# Side-chain swaps in a minibinder against a Salinibacter RES domain-containing protein

A loop tyrosine stood at the center of the site on the target, a RES domain-containing protein from Salinibacter, where it met two helices of a 67-residue minibinder. All structures and binding effects were computed, and none was measured.

Target sequence: MSKTTAWRITSEKYAETAFSGEGAKEYGGRFNSPGTPVVYTSESISLATLELLAKAGRRQRLSDRIVLPVAFDEPQVIAHDEKDLPEGWAARPYGPASQQVGDEWVQSEASLILRVPSVVVPAECNYLINPGHPEFGELEIGEPRPLNPDPRLPAD

Starting binder sequence: NERIRRIIEKVLARLRALRKALEEELADPEGKNMSPAREELDLSADEIREYIAAFQEDLAEARRRLQ

Predicted complex (target, then binder):
């Protein structure tokens, strides 16, 4: 059985809680409303970097970021293509329709991982992790390593 | 009645979160003190205001139905 590896970028000081879902729980995200813990990861380090750079509302700092690999089995993944998502799921700003998808997925415990298309690179996918899922302990979280972005990338 | 009460509770929770997020964005617009919640947040202050207004309408509607 083959493993899939996904990637999460966070500040070095938050490495110990990177997979708690508490960050997204507080204010919500595209696929979760406030109160629902979800961990957002990407299929590649480059997608994870683009997701960080694309965030609205403030300049992103790439210095002092780490990248964390996480591995899981394909049977632990439910995949949603664009056709499986509600109208407006890719809107900016995001809205309740896509948030409800993640809320219901978490509450139902249907899978450990939900694969969804990226709004930033639509041909690529992000992997959502339910930190409350009974299979959460089966995740293989690897060693953090520095992101070390090229200095020509936007940063402040 | 119980279904409507749960809807009201969810809307109120969302409003509390959005108001707190707005306060943090206005107080630190350059992101000098980024919490994990702010690192995940992908809404501008203007977008947060827009959502607060929308959820206030949802709350008013739900309260009318409770009567």
């Amino acid at each position: 059985m083959s493993k899939t590896t996904a990637w999460r970028i966070t500040s070095e000081k938050y490495a110990e809680t990177a997979f708690s879902g508490e960050g997204a729980k507080e204010y919500g995200g595209r696929f979760n409303s406030p109160g629902t813990p979800v961990v957002y990861t990407s299929e590649s380090i480059s997608l994870a970097t683009l997701e960080l750079l694309a965030k609205a509302g403030r300049r992103q700092r790439l210095s002092d970021r780490i990248v964390l690999p996480v591995a899981f089995d394909e049977p632990q993944v439910i995949a949603h293509d664009e056709k499986d998502l509600p109208e407006g799921w890719a809107a900016r700003p995001y809205g309740p329709a896509s948030q409800q998808v993640g809320d219901e997925w978490v509450q139902s415990e249907a899978s450990l991982i939900l694969r969804v298309p990226s709004v930033v690179v639509p041909a690529e996918c992000n992997y959502l992790i339910n930190p409350g899922h009974p299979e959460f302990g089966e995740l293989e979280i690897g060693e953090p390593r520095p992101l070390n972005p090229d200095p020509r990338l936007p940063a402040d | 009645n119980e279904r409507i009460r749960r809807i009201i509770e969810k809307v109120l929770a969302r409003l509390r979160a959005l108001r707190k997020a707005l306060e943090e964005e206005l107080a630190d617009p350059e992101g000098k003190n980024m919490s994990p919640a702010r690192e995940e947040l992908d809404l501008s202050a203007d977008e947060i205001r827009e959502y607060i207004a929308a959820f206030q309408e949802d709350l008013a509607e739900a309260r009318r139905r409770l009567q």

That tyrosine, target Tyr27, lay against binder helices 1 and 2. Acidic residues in helix 2 paired with target Arg8 and Arg65, while the following loop and helix 3 covered target Pro93 and Tyr94. Each design was compared with the parent sequence, meaning the best binder up to that point.

## 1. p.Pro29Tyr

Placed in the parent sequence, p.Pro29Tyr shifted predicted binding very unfavorably. The binder's loop proline had only grazed target Arg58, yet the variant could not be docked reliably. Contacts did not explain this; proline's rigidity may have shaped the loop leading into helix 2.

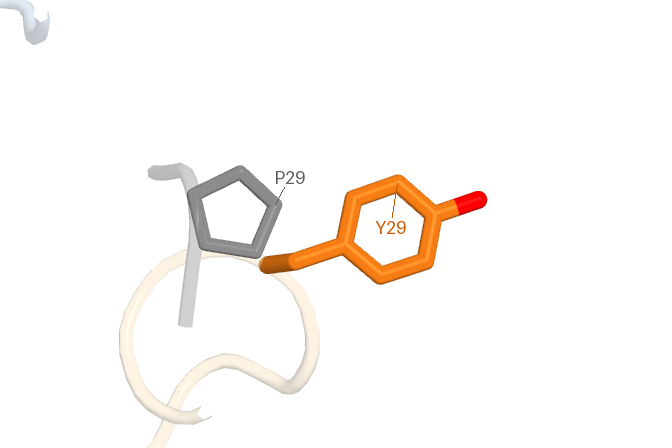
The p.Pro29Tyr variant on the earlier pose, with the old side chain gray and the new orange; target residues, blue in close-ups, were too distant to draw. Here and below, any dashes link polar atoms that lie close in one sampled model; the text follows the consensus of the predictions, so the two can differ.

## 2. p.Leu41Val

The takeaway for p.Leu41Val was that modelled binding deteriorated sharply. Both side chains at this helix 2 position touched target Tyr27, which also gained contact with binder Ala17. Shorter, β-branched valine may have covered the ring less well or suited the helix poorly.

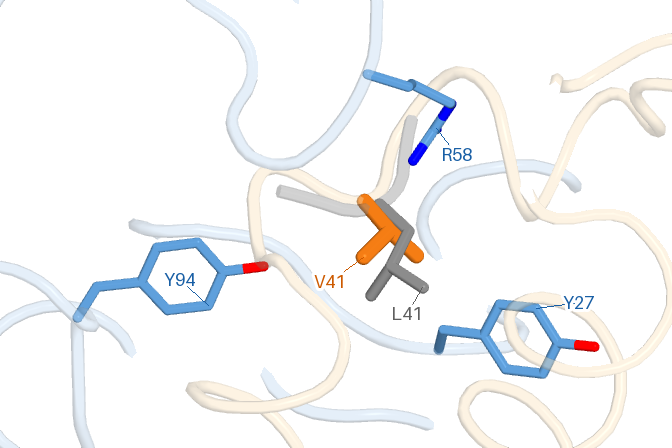
The p.Leu41Val swap with target Tyr27, Arg58 and Tyr94.

## 3. p.Asp42Asn

The predicted effect of p.Asp42Asn was roughly neutral for binding. In the loop after helix 2, aspartate had formed a salt bridge with target Arg92 and a hydrogen bond to the Ala56 backbone. Uncharged asparagine stayed against target Lys55 but bonded to the Leu52 backbone instead. New contacts from binder Arg14 to target Pro96 and Gln99 may have offset the lost charge pair.

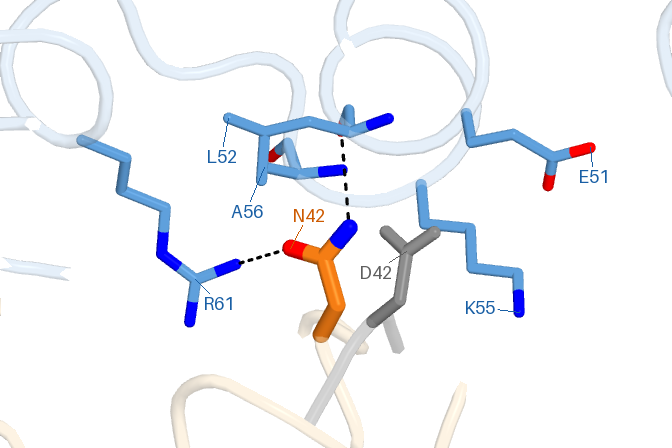
The p.Asp42Asn swap, with the old binder on the new pose, beside target Leu52, Lys55 and Ala56.

## 4. p.Gly31Met

Computed affinity after p.Gly31Met was greatly reduced. The binder's loop glycine had made only glancing contact with target Arg61, and methionine left the binding orientation uncertain. The loop may have needed backbone angles most accessible to glycine.

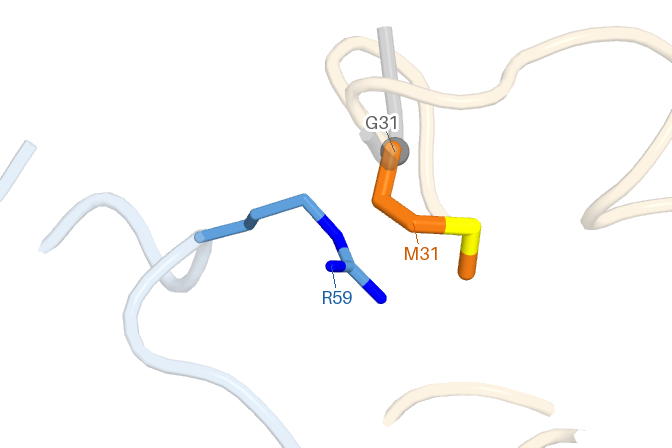
The p.Gly31Met swap near target Arg59.

## 5. p.Glu40Arg

The p.Glu40Arg variant's predicted affinity sank below that of the parent sequence. Glutamate in helix 2 had paired with target Arg8 and rested on Gly23 and Ala24. Arginine reached target Ala24, Gly29 and Tyr40, but gave up the salt bridge and brought positive charge near Lys55. Exchanging attraction for repulsion probably outweighed the new packing.

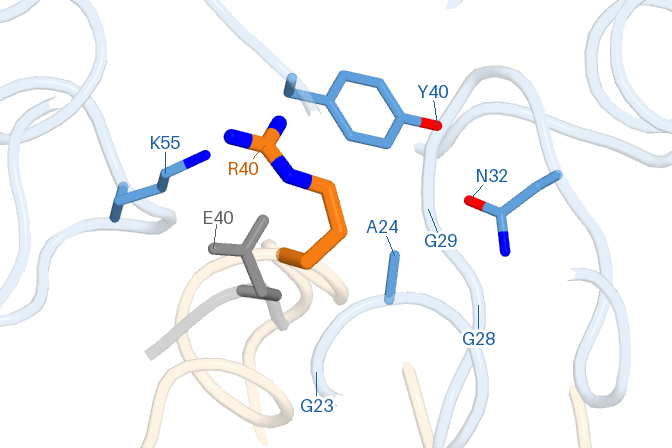
The p.Glu40Arg swap with target Ala24, Gly29, Tyr40 and Lys55.

## 6. p.Glu39Asn

Introducing p.Glu39Asn into the parent sequence moved modelled binding steeply downward. From helix 2, glutamate had formed a salt bridge with target Arg65, hydrogen-bonded to Ser11 and leaned on Tyr14. No dependable complex emerged with asparagine, which was presumably too short to preserve this network and lacked the complementary charge.

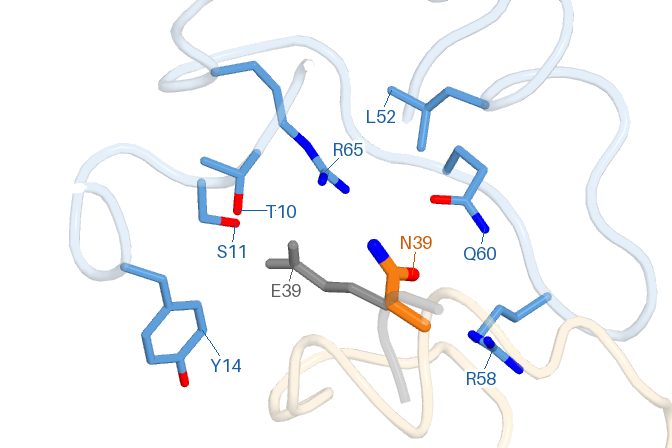
The p.Glu39Asn variant on the earlier pose, with target Ser11, Tyr14 and Arg65.

## 7. p.Glu47Gly

For p.Glu47Gly, the upshot was a large deterioration in predicted binding. Glutamate in helix 3 had lain against target Pro93, whereas glycine scarcely reached Ala56 and Gly57 in a displaced pose. Binder Glu39 lost its salt bridge to target Arg65, although binder Asp42 gained one to target Arg58. Glycine may have both removed a support and loosened the helix.

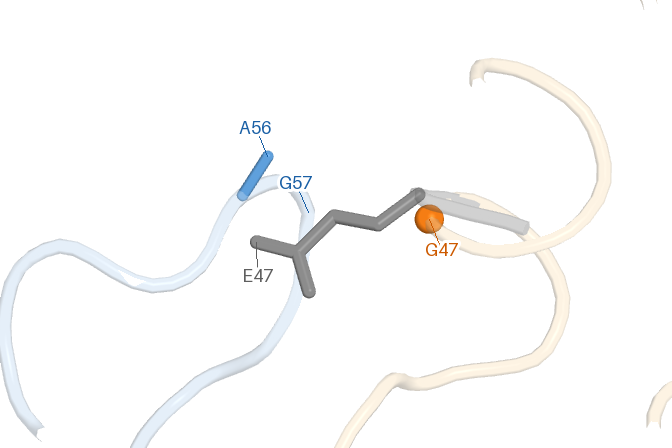
The p.Glu47Gly swap, with the old binder on the new pose, beside target Ala56 and Gly57.

## 8. p.Leu43Ser

The computed effect of p.Leu43Ser was strongly unfavorable for binding. Leucine, in the loop before helix 3, had covered target Pro93 and Tyr94, and the serine variant had no trustworthy placement. A small polar group was probably a poor substitute for hydrocarbon against these rings.

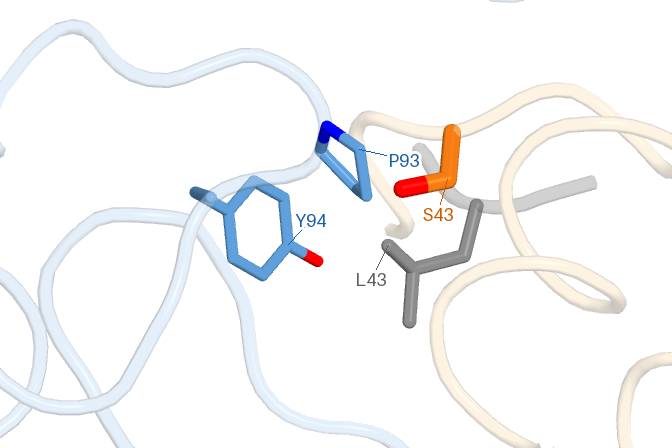
The p.Leu43Ser swap with target Pro93 and Tyr94.

## 9. p.Asp42Tyr

Predicted affinity after p.Asp42Tyr was essentially unchanged. The binder loop lost its salt bridge to target Arg92 but stayed against Lys55. Tyrosine added packing with target Tyr94 and a hydrogen bond to Glu51, and bonded to Ala56 through its main chain. These gains apparently balanced the loss.

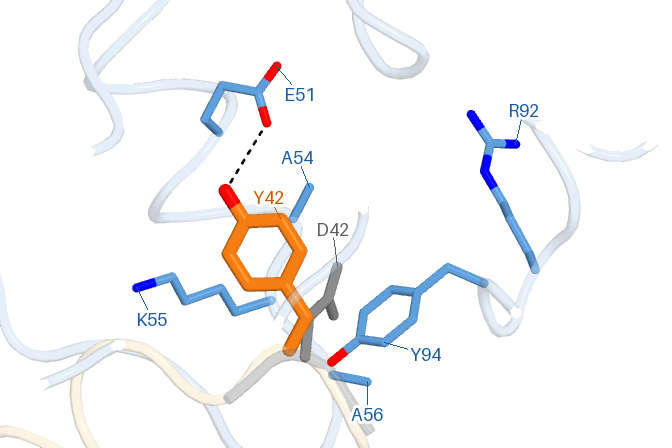
The p.Asp42Tyr swap with target Glu51, Lys55, Ala56, Arg92 and Tyr94.

## 10. p.Ala37Val

The p.Ala37Val variant's expected affinity fell far below that of the parent sequence. Alanine in helix 2 had tucked against target Glu26 and Tyr27. Valine gave no reliable binding mode, suggesting that its branched side chain crowded this close approach.

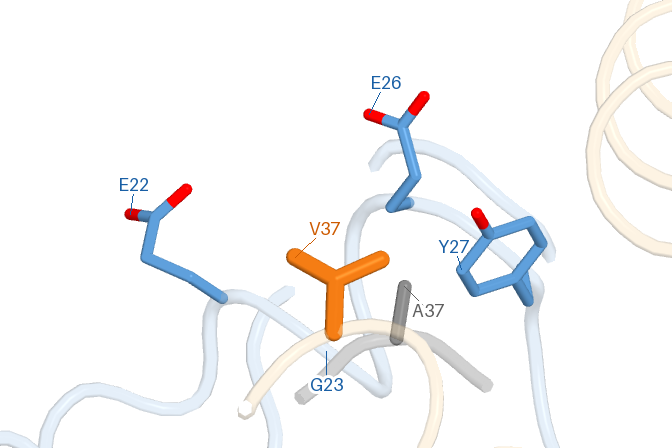
The p.Ala37Val swap with target Gly23, Glu26 and Tyr27.

## 11. p.Ala37Asp

In the parent sequence, p.Ala37Asp caused a large unfavorable shift in predicted binding. The complex was again uncertain. Aspartate would have put negative charge beside target Glu26 where alanine had offered only a methyl group. Together with valine, it suggested that this spot tolerated little extra bulk, charged or not.

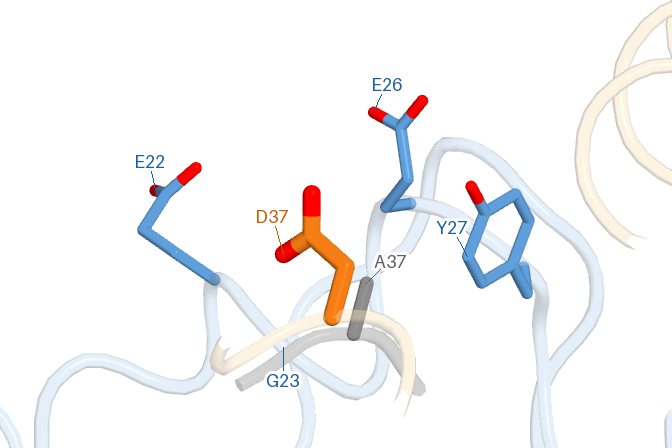
The p.Ala37Asp swap with target Glu22, Glu26 and Tyr27.

## 12. p.Asp42Gly

The takeaway for p.Asp42Gly was that predicted binding improved. Glycine gave up the side-chain contacts with target Lys55 and Arg92 and bonded to Ala56 backbone to backbone. Nearby, binder Leu41 gained a main-chain hydrogen bond with target Gly28, and binder Glu39 met target Leu52. Because asparagine and tyrosine had removed the charge without benefit, glycine's flexibility or small size more likely let the segment settle. This design became the parent sequence.

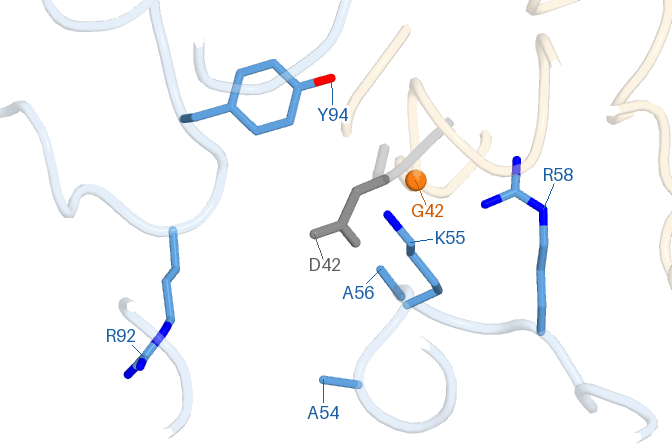
The p.Asp42Gly swap with target Lys55, Ala56, Arg92 and Tyr94.

## 13. p.Tyr51Arg

The modelled effect of p.Tyr51Arg was favorable for binding. Arginine in helix 3 kept tyrosine's contact with target Pro93 and its hydrogen bond to the Tyr94 backbone, but lost the Tyr94 packing and the Gly95 bond. Binder Leu43 and Glu50 picked up contact with target Pro93, so the more flexible side chain may have let its neighbors close around that ring. The swap was carried forward alongside Gly42.

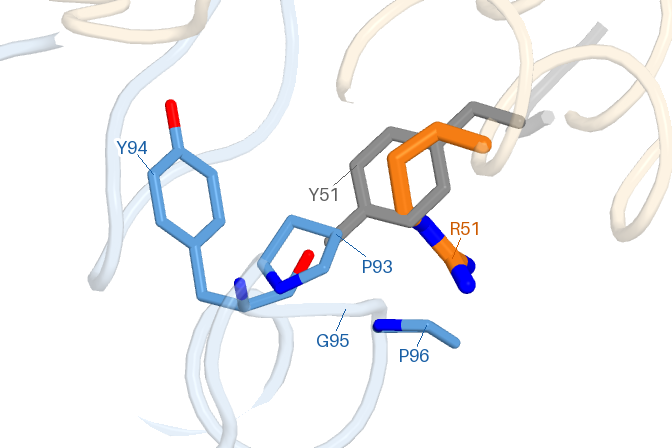
The p.Tyr51Arg swap with target Pro93, Tyr94, Gly95 and Pro96.

## 14. p.Gly42Met

Expected affinity after p.Gly42Met was much reduced. Methionine lay against target Lys55 and Tyr94, but this loop position lost its backbone bond to target Ala56, and binder Glu39 left target Leu52. Bulky tyrosine had matched aspartate here, so losing a backbone arrangement permitted by glycine seemed a better explanation than size alone.

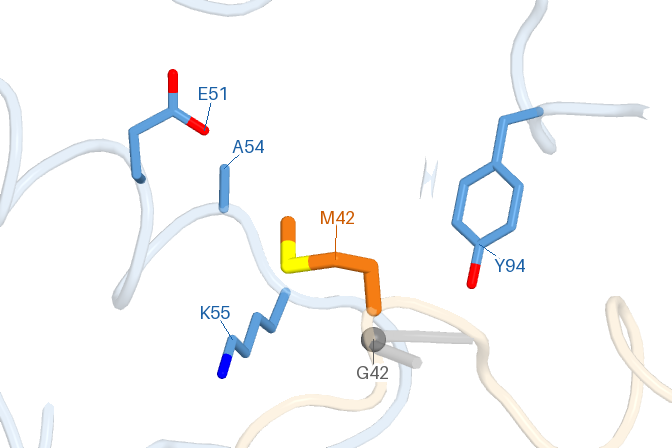
The p.Gly42Met swap with target Glu51, Ala54, Lys55 and Tyr94.

## 15. p.Leu41Phe

The p.Leu41Phe variant's computed affinity dropped far below that of the parent sequence. Phenylalanine still touched target Tyr27 and also reached Gly23, Ala24 and Tyr40, but leucine's main-chain bonds to target Gly28 and Tyr94 disappeared. In helix 1, Ala17 lost its packing and Lys20 its salt bridge to target Glu26. The larger ring appeared to gain contacts at its neighbors' expense.

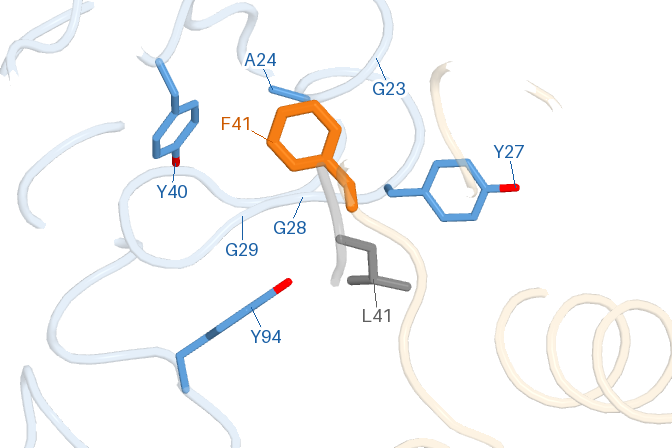
The p.Leu41Phe swap with target Gly23, Ala24, Tyr27, Gly28 and Tyr40.

## 16. p.Pro36Ile

Placed in the parent sequence, p.Pro36Ile shifted modelled binding sharply for the worse. Proline, early in helix 2, had rested on target Tyr14. Isoleucine kept that contact, added a backbone hydrogen bond to it and reached target Tyr27, but the binder moved. Binder Glu24, Ala37 and Glu39 lost packing against target Tyr27, Glu26 and Leu52, respectively, suggesting that proline had helped seat the helix.

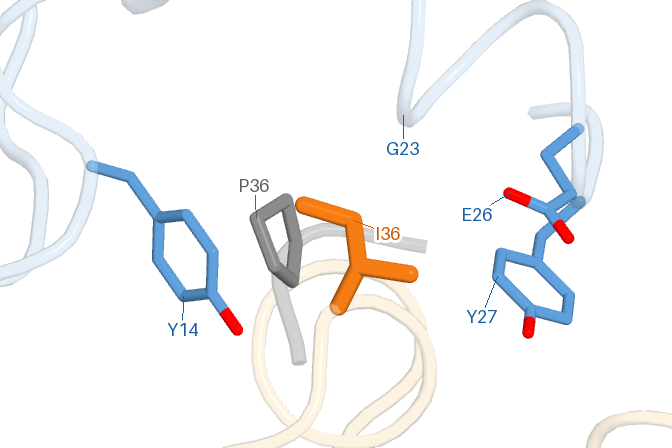
The p.Pro36Ile swap with target Tyr14, Gly23, Glu26 and Tyr27.

## 17. p.Leu41Lys

For p.Leu41Lys, the result was a severe decline in predicted binding. Lysine retained leucine's contacts and added a hydrogen bond to the target Tyr27 backbone. However, binder Ala17 left that tyrosine, and binder Glu50 and Arg51 left target Pro93, with Arg51 packing against target Tyr94 instead. Partly burying a charge may have been costly; with valine and phenylalanine, this pointed to a need for both leucine's shape and its nonpolar character.

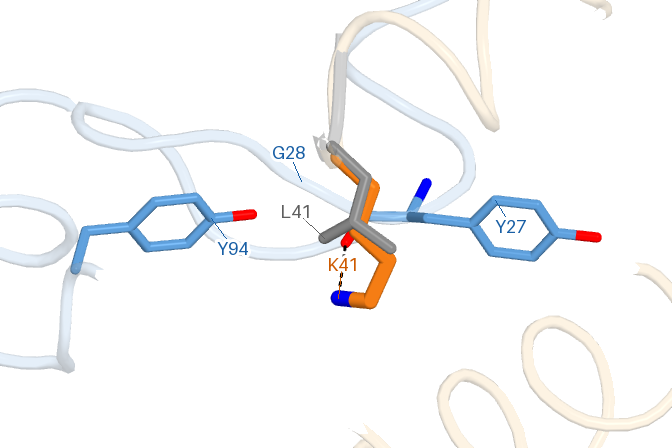
The p.Leu41Lys swap with target Tyr27, Gly28 and Tyr94.

## 18. p.Pro36Leu

The predicted effect of p.Pro36Leu was highly unfavorable for binding. Where proline had touched only target Tyr14, leucine also spread over Gly23, Glu26 and Tyr27. The pose moved, and binder Glu24, Ala37 and Glu39 lost the same packing as with isoleucine. This implicated added bulk or the loss of proline's ring, rather than a particular branching pattern.

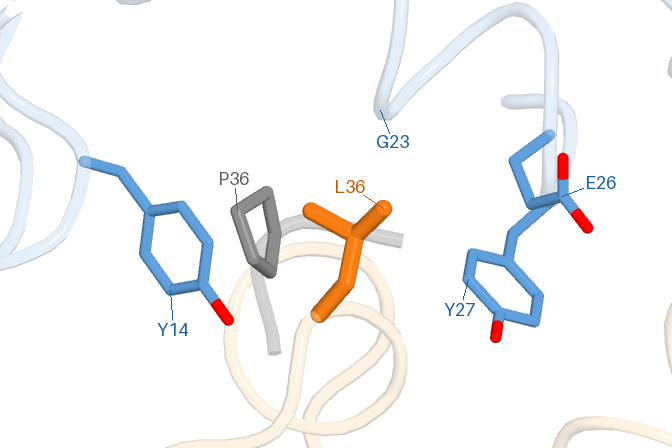
The p.Pro36Leu swap with target Tyr14, Gly23, Glu26 and Tyr27.

## 19. p.Gly31Tyr

Modelled affinity after p.Gly31Tyr was far lower. The binder's loop glycine had merely brushed target Arg58, and the variant could not be positioned with confidence. As with methionine, altered loop geometry was a likelier cause than any lost contact.

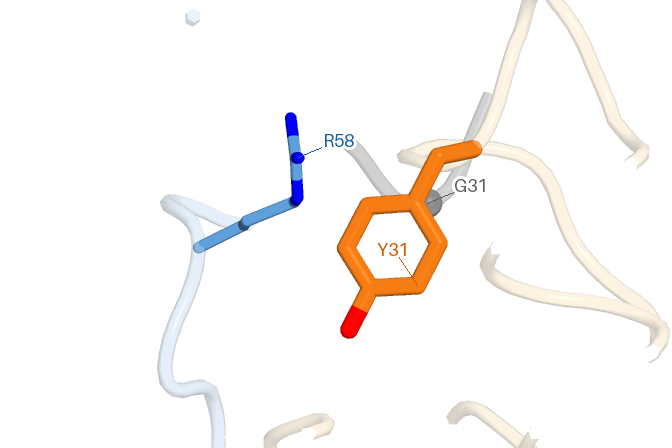
The p.Gly31Tyr swap near target Arg58.

## The final design and what the predictions favored

The best binder overall was design 13, which combined p.Asp42Gly and p.Tyr51Arg and ranked far above the start in predicted binding.

Final binder sequence: NERIRRIIEKVLARLRALRKALEEELADPEGKNMSPAREELGLSADEIRERIAAFQEDLAEARRRLQ

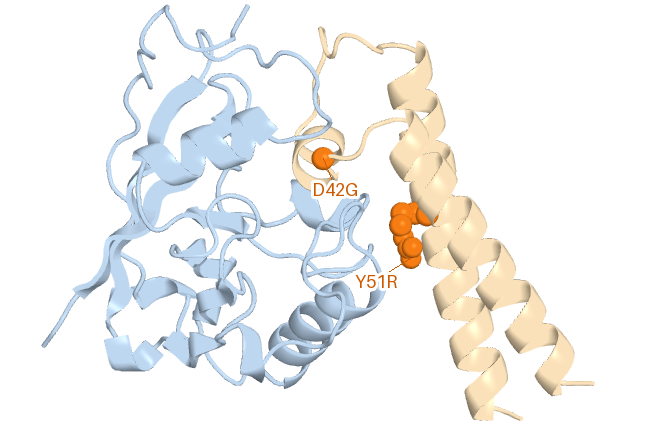
The final complex, with the target pale blue, the binder pale orange and side chains differing from the start as orange spheres.

In this confidently modelled interface, binder Ala17, Lys20, Ala21, Glu24, Ala37 and Leu41 surrounded target Tyr27, although the helix 1 positions were never varied. The predictions favored a small alanine at binder position 37, leucine at 41 and proline at 36 against target Tyr14. They also favored glutamates at 39 and 40, facing target Arg65 and Arg8.

Around target Pro93 and Tyr94, the preferred binder residues were nonpolar Leu43, Glu47 with its packing side chain, and Arg51, which both packed and bonded to backbone. In the binder loops, the predictions favored Gly42 beside target Ala56, along with Pro29 and Gly31 despite their minimal contact. They disfavored extra bulk at 36 or 37, a different shape or a charge at 41, loss of the acids at 39 or 40, trimming at 43 or 47, and side-chain contacts gained at the cost of backbone hydrogen bonds.